Shaping a minibinder against a DUF3052 domain

The binder covers a stretch of beta strand on a bacterial DUF3052 domain-containing protein. Valines, a cysteine and an alanine give this strand a partly nonpolar surface, interrupted by an aspartate and a lysine. Beside it lies a helix bearing both acidic and basic side chains, and more basic residues ring the site.

The target sequence is: MPKPAGYSGKPLWQKLGLKPGMSCLPLNSPGPYQALVDGAQDIDFVEKGPADLVHLFCPLRADLEAGIGPALAHVSPGGMLWVSWPKKSSALFRDLTEDMLREIILPTGWVDVKVCAVDSDWSGLKFLRRKTR

The starting binder, 87 residues long, is: EEEEEEERERNRRRKRRFIEQFRRHIEYVYEEAEDNDGGELEDELREAKREHRRILYRLDLDDEEELEYLKEDWSDALDDILDKYRD

Predicted structure:
């Protein structure tokens, strides 16, 4: 049994911060991304940036290392990046851990601010770009 | 025993990660709201920090899924604060 019952109660699109009028670019989604965010209204799902929300799915550490640069380049000014990786409890899990996301991404000047489960197999971590000091 | 020690270490790492992410998120909210007069935002952030400590103090969790629920709730609370002072 998946764990949607008792879990925050919010639909995924709301947890991700999708709002009407935003553009959204899913990258390497393991299935139909729009099914994951069913219920979101007035979202412009694009195949190429810039996008207000970019969601990168990484099965392996190597996928994150290769994909993070292009993914960040797709994010609109003021936009957000979600990176998803397999849960340790999932059969999809291989080598990519939450701490590795930070190891690879924090040096780019983007910081993690939120975690949520995407579904029974995937976790997500939200990153925002720090303002220059 | 060895299994209990590993469990305690996992829990310490989970709590540490949560605290560090929470601090980074608060810092981000403060930076985004820097044009704010500071009083109301600081009060809200102080309350969020107090509630965060209260929950962490009560937690003796071995359940990774319950911890993930709590992390989500706290992330949502900080997002709500940011939404008030952004735009």
């Amino acid at each position: 049994m998946p764990k949607p019952a008792g879990y925050s109660g919010k639909p995924l699109w709301q947890k991700l911060g999708l709002k009407p009028g935003m553009s959204c670019l899913p990258l390497n989604s393991p299935g139909p991304y729009q099914a994951l965010v069913d219920g979101a209204q007035d979202i412009d799902f694009v195949e190429k940036g810039p996008a207000d929300l970019v969601h990168l799915f990484c099965p392996l550490r190597a996928d994150l290392e290769a994909g993070i640069g292009p993914a960040l380049a797709h994010v609109s000014p003021g936009g957000m990046l979600w990176v998803s990786w397999p849960k340790k409890s999932s059969a999809l899990f291989r080598d990519l851990t939450e701490d590795m996301l930070r190891e690879i991404i924090l040096p780019t000047g983007w910081v993690d601010v939120k975690v949520c489960a995407v579904d029974s197999d995937w976790s997500g971590l939200k990153f925002l770009r720090r303002k220059t000091r | 025993e060895e299994e209990e020690e590993e469990e305690r270490e996992r829990n310490r790492r989970r709590k540490r990660r949560f605290i560090e992410q929470f601090r980074r998120h608060i810092e981000y909210v403060y930076e985004e709201a820097e044009d704010n007069d500071g009083g109301e935002l600081e009060d809200e952030l102080r309350e969020a920090k107090r509630e965060h400590r209260r929950i962490l103090y009560r937690l003796d969790l071995d359940d990774e899924e319950e911890l993930e629920y709590l992390k989500e709730d706290w992330s949502d609370a900080l997002d709500d604060i940011l939404d008030k002072y952004r735009d």

Nothing here has been tested at the bench, so all structures and effects on binding are computed predictions.

The binder presents its first and third helices to the target. On the first, Q21, R24 and H25 meet target V111, D112 and V113. On the third, E68, K71, E72 and S75 follow target K114 through A117, while D76 and D79 form salt bridges with target lysines. All mutations are in the binder. Each variant is built on, and compared with, the current lead, which begins as the starting design.

H25T + D79Q is predicted to weaken binding greatly. In the lead, H25 hydrogen-bonds to the backbone of target V113, and D79 pairs with target K114 and K126. Threonine may be too short for the first role, and glutamine lacks the charge for the second. The variant has no reliable modelled position, and either mutation could be responsible.

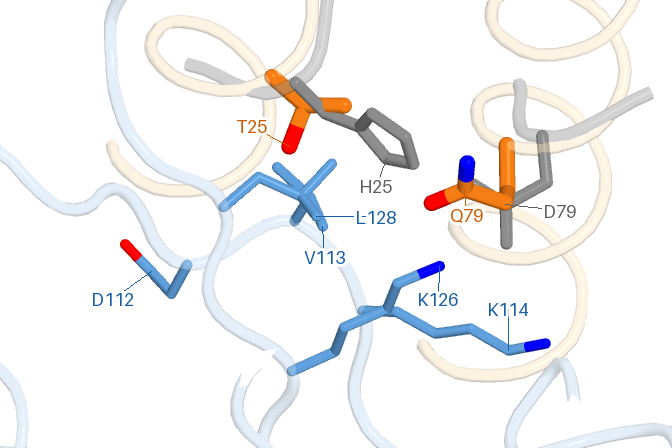
H25T + D79Q near target V113, K114 and K126, with old side chains in gray, new ones in orange and target residues in blue. Here and below, any dashes link polar atoms that lie close in one sampled model; the text goes by what most predictions agree on, which may be fewer bonds.

With H25Q + E27I, expected affinity is essentially unchanged. Glutamine keeps both the backbone hydrogen bond and the packing at target V113, so an amide can apparently stand in for the histidine ring. Isoleucine gives up the salt bridge from E27 to target R130, which suggests that this pairing is dispensable. The lead stays.

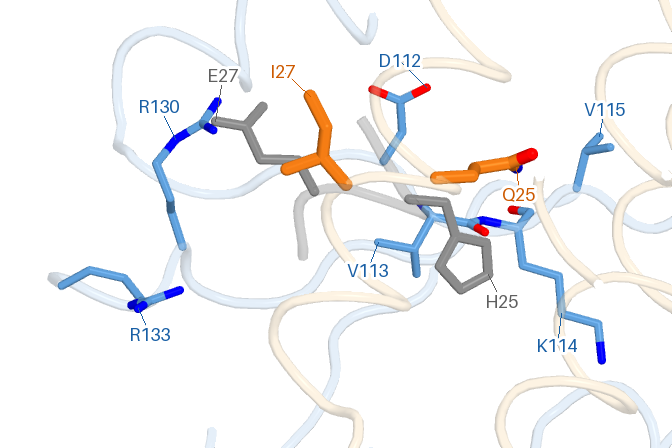
H25Q + E27I beside target V113 and R130.

E68K + E72I is computed to be strongly unfavorable. Binder E68 had hydrogen-bonded to the backbone of target A117, and E72 had rested against target Y7, K15 and C116. Trading two acids for a base and a hydrocarbon may suit this lysine-bordered region poorly, but the model cannot place the variant well enough to show what happens.

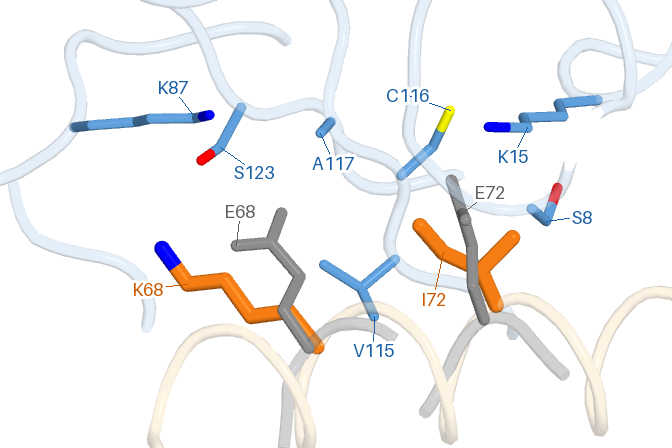
E68K + E72I near target K15, C116 and A117.

By the model, E72L + S75Q is far less likely to bind. Leucine removes the acid near target K15, while glutamine enlarges a small residue that sits against target K114. Lost charge and crowding are both plausible causes, and no dependable complex emerges to distinguish them.

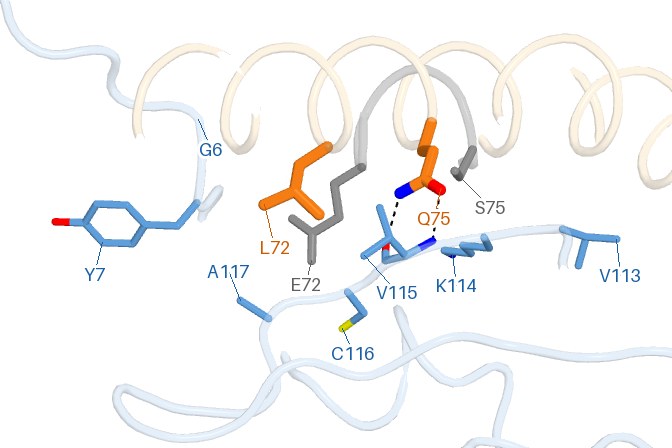
E72L + S75Q with target Y7, K114 and C116.

Q21I + Y69F is expected to reduce affinity. Isoleucine cannot make the hydrogen bond that Q21 forms with target D112, and its branch near the backbone may fit awkwardly. Phenylalanine merely removes the hydroxyl from a ring lying against target Y7. Position 21 sees the greater chemical change, though the placement is uncertain and neither mutation is isolated.

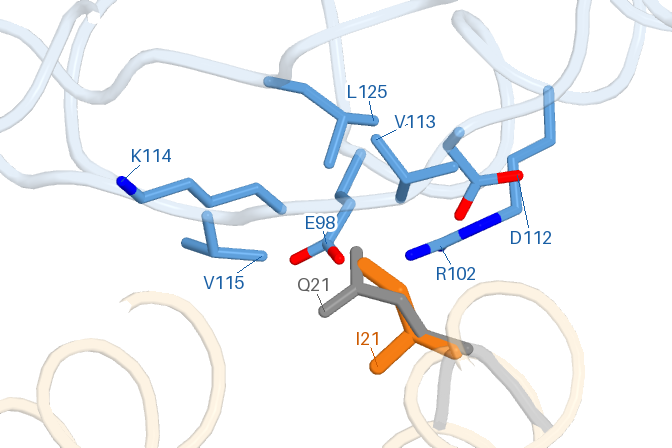
Q21I facing target D112 and V113.

S75K alone is predicted to weaken binding sharply. A compact serine touching target K114 becomes a long, positive side chain beside another of the same charge. The resulting arrangement is uncertain, but repulsion, lack of room or both would explain the loss. Limited room would also fit the earlier variant containing S75Q.

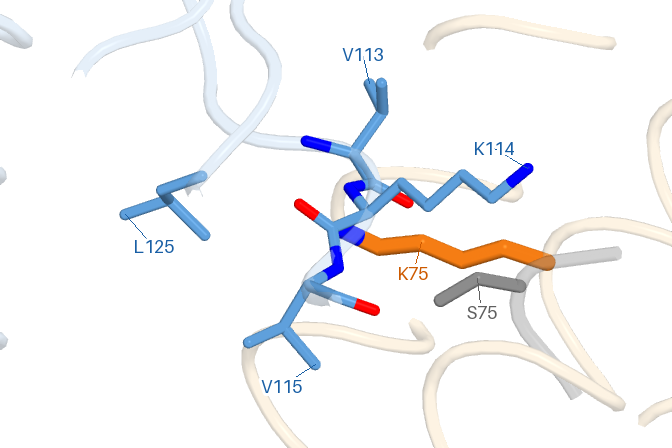
S75K near target K114 and V115, with the variant laid onto the earlier design's pose.

Y69R makes little difference to predicted binding. The tyrosine's contact with target Y7 disappears, and arginine finds no lasting partner. That aromatic contact seems to contribute little, which hints that Q21I was the costlier half of Q21I + Y69F. The starting design remains the lead.

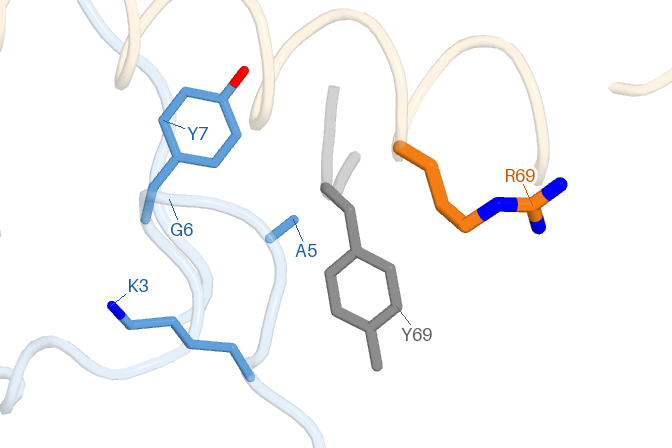
Y69R near target K3 and Y7.

For H25R + E72D, the computed effect is very unfavorable. Arginine brings length and positive charge to the spot where histidine bonds to the target V113 backbone. Aspartate keeps the charge of E72 but has less reach toward target K15 and C116. With no trustworthy complex, the loss cannot be assigned to either.

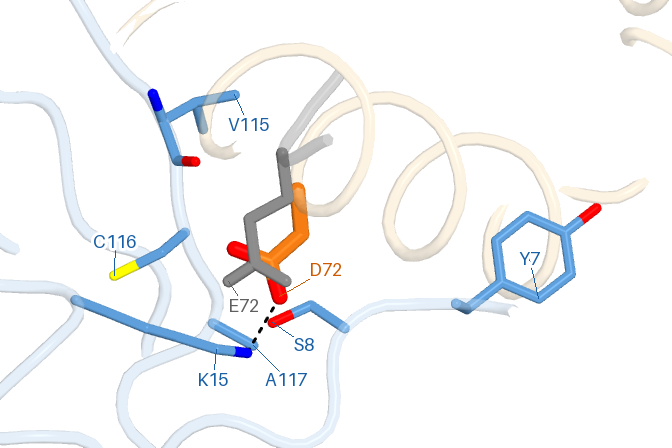
E72D with target Y7, K15 and C116.

Q21M is expected to enhance affinity. Glutamine's hydrogen bond to target D112 is lost, and methionine only brushes target E98, R102, D112 and V115. Meanwhile, binder H25 gains hydrogen bonds to the side chain and backbone of target D112. A flexible, unbranched side chain may let this helix settle in a way that isoleucine might not. This variant becomes the current lead.

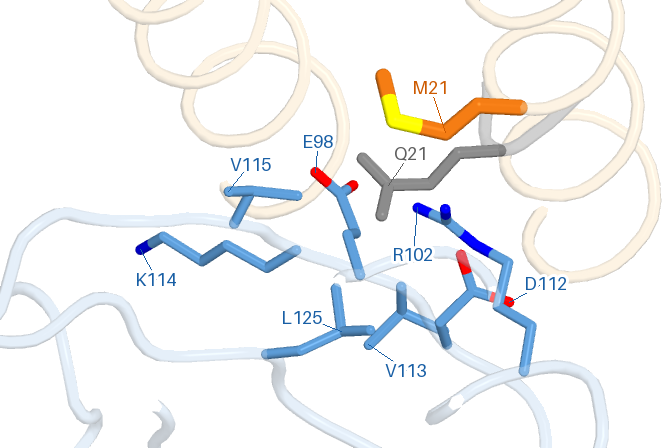
Q21M among target E98, R102, D112 and V115.

E31D + E68F is predicted to strengthen binding further. In the lead, E68 sits near the like charge of target E98. Phenylalanine removes that repulsion and packs against target W85, V115, C116, A117 and S123, a largely nonpolar patch. At position 31, the salt bridge moves from target R130 to K131. The binder also shifts, and H25 loses its hydrogen bonds to target D112. The new ring is the likelier source of the gain, although it is not tested alone. Both mutations are carried forward.

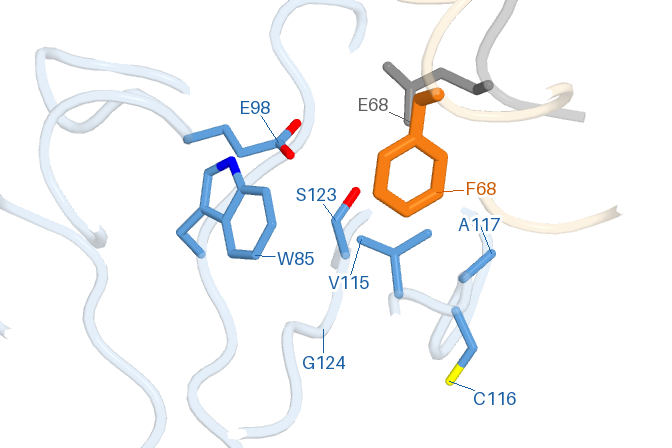
E68F beside target W85, V115, C116, A117 and S123.

A large drop in affinity is expected for D79L. Leucine still touches target K114 but cannot form the aspartate's salt bridge, and the binder changes position. Nonpolar contact appears to be a poor substitute for charge here, consistent with the earlier variant containing D79Q. The lead keeps D79.

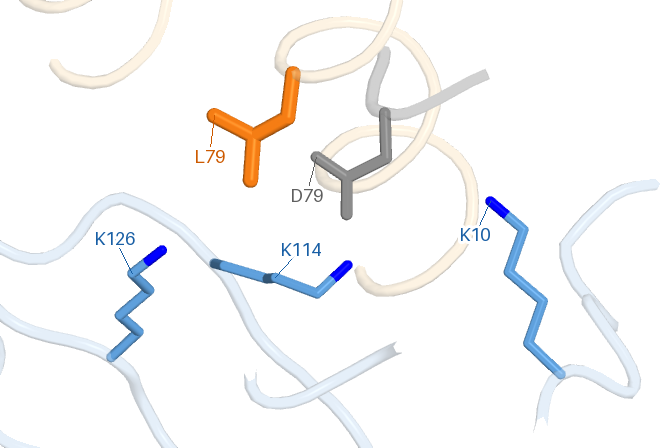
D79L with target K10, K114 and K126.

K71R + S75G is more likely to bind, by the model. Arginine retains the salt bridge to target E98, remains near the positive target R102, and adds packing on target V115. Glycine gives up serine's hydrogen bond to the target V115 backbone and only grazes target K114. Elsewhere, binder R13 and R17 gain salt bridges to target D99 and E98, respectively. Removing the side chain at 75 may ease the approach, in keeping with the results for larger residues, but the two contributions are not separated. The pair enters the lead.

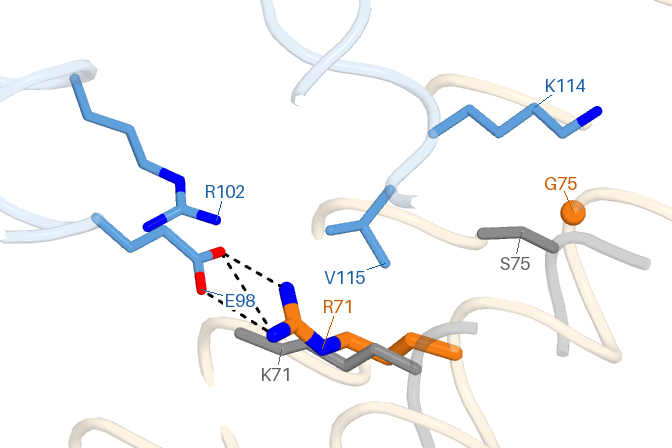
K71R + S75G near target E98, R102, K114 and V115.

The reversion M21Q is computed to be unfavorable. By now, methionine lies across target D112, V113, K114 and V115. Glutamine recovers its hydrogen bond to target D112 but packs on only target V113 and K114, and binder R17 loses its bridge to target E98. Broad packing seems to be worth more here than the hydrogen bond, and M21 stays.

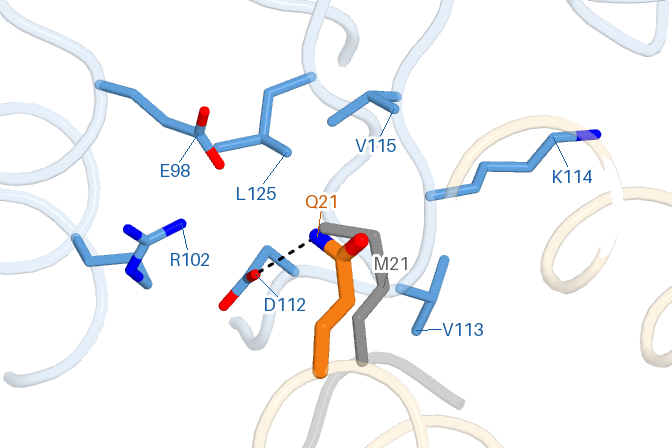
M21Q along target D112 through V115.

M21F + D76G is predicted to weaken binding substantially. Phenylalanine covers the same target residues as methionine. Glycine, however, loses the salt bridge to target K114, the hydrogen bond to target S8 and the contact with target K10, and it may loosen the helix. The bridges from binder R13 to target D99 and from R17 to target E98 also disappear. The contacts point toward D76G, without excluding a cost from the rigid ring.

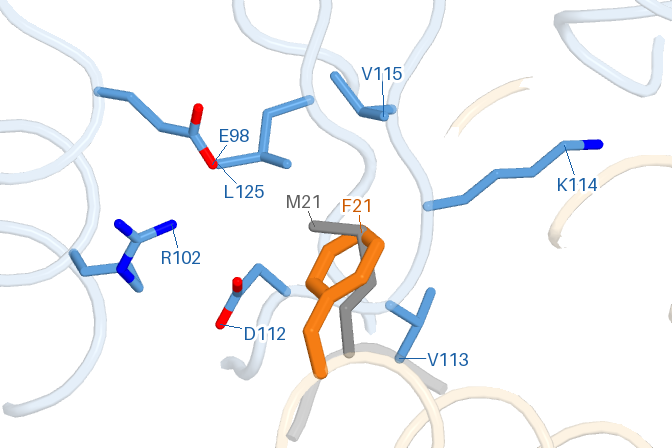
M21F along target D112 through V115.

Predicted affinity holds about level with E32Q + R71Y. The salt bridges from E32 to target K131 and from R71 to target E98 are lost, and tyrosine makes only light contact with target V115. In possible compensation, the repulsion between R71 and target R102 goes, binder D31 pairs with target K131, and binder F18 reaches target V115. Neither mutation is adopted.

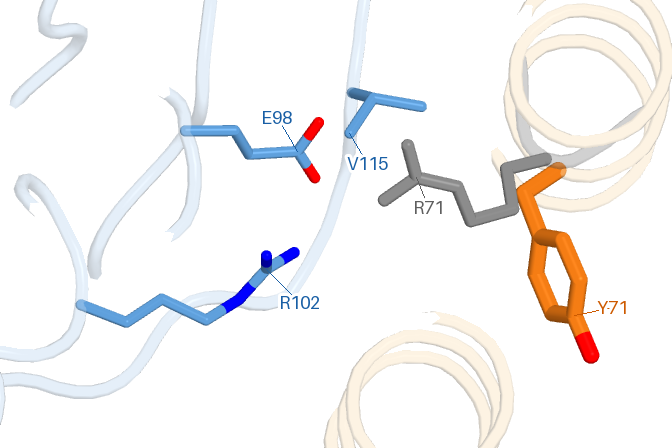
R71Y near target E98, R102 and V115.

Y28H is computed to be roughly neutral. Histidine rests on target L128 just as tyrosine does, so a smaller, more polar ring appears sufficient. The lead retains Y28.

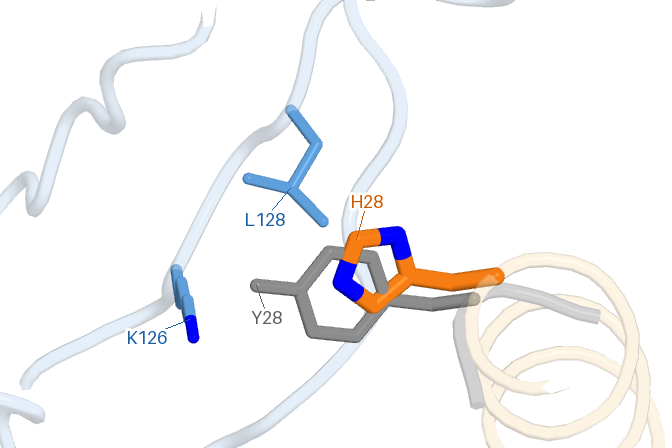
Y28H beside target K126 and L128.

R13H + R24A leaves the binder about as likely to bind, by the model. Histidine replaces the salt bridge to target D99 with a hydrogen bond and packing. Alanine loses the bridge to target D112 and most of the contact with target V111, but also removes a positive charge near target R102. These effects may cancel, and the lead is unchanged.

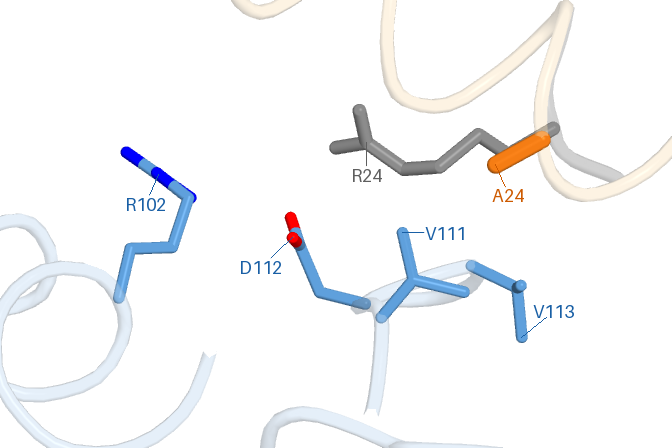
R24A with target R102, V111 and D112.

R17V + E27L + Y28H + D73K is expected to enhance affinity. Valine gives up the salt bridges from R17 to target E98 and D99, but keeps contact with target R102 without repelling it. Leucine packs on target R133, where E27 had no steady partner. H28 stays on target L128, and K73 makes no persistent contact, whereas D73 had skimmed target P4 and Y7. Because Y28H alone was neutral, relief of repulsion and the new leucine contact are plausible explanations, though neither is isolated. All four are kept.

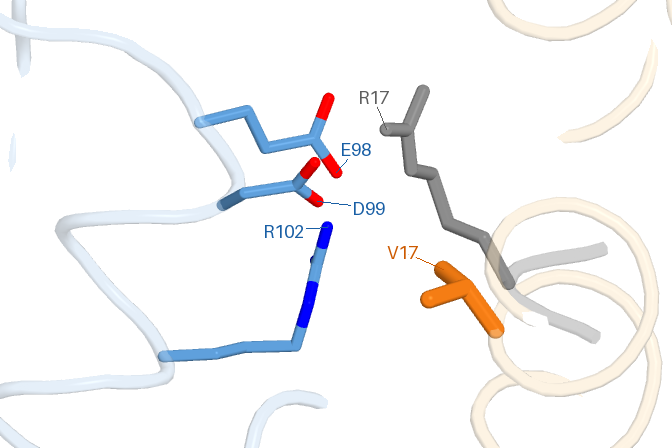
R17V beside target E98, D99 and R102.

This variant is the best overall and is predicted to bind far more strongly than the starting design, with a confidently modelled interface. It carries R17V + Q21M + E27L + Y28H + E31D + E68F + K71R + D73K + S75G.

Its sequence is: EEEEEEERERNRRRKRVFIEMFRRHILHVYDEAEDNDGGELEDELREAKREHRRILYRLDLDDEEELFYLREKWGDALDDILDKYRD

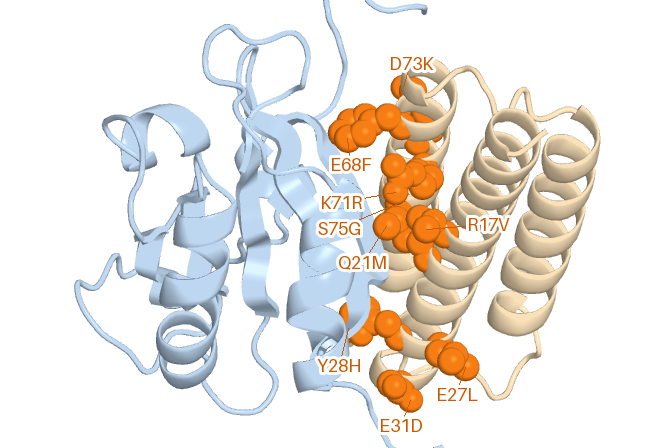
The whole final complex, with the target in pale blue, the binder in pale orange and side chains that differ from the start as orange spheres.

For this target, the predictions favor nonpolar packing along the strand, supported by acids facing the lysines. Methionine suits binder position 21, over target D112 through V115, and phenylalanine appears to suit position 68, over target V115 through A117. Position 25 seems to need a side chain that can hydrogen-bond to the target V113 backbone, as histidine and glutamine do. The clearest charge requirement is D79, opposite target K114. D76 and E72, paired with target K114 and K15, also look worth keeping, although they were only changed alongside other residues.

The predictions also favor a very small residue at 75 and, more tentatively, an uncharged one at 17, next to target R102. Positions 13, 24, 27, 28, 69 and 71 tolerate substitution in the variants examined. The changes to avoid are a long, positive side chain at 75, a return to glutamine at 21, and removal of the acids that face target K114.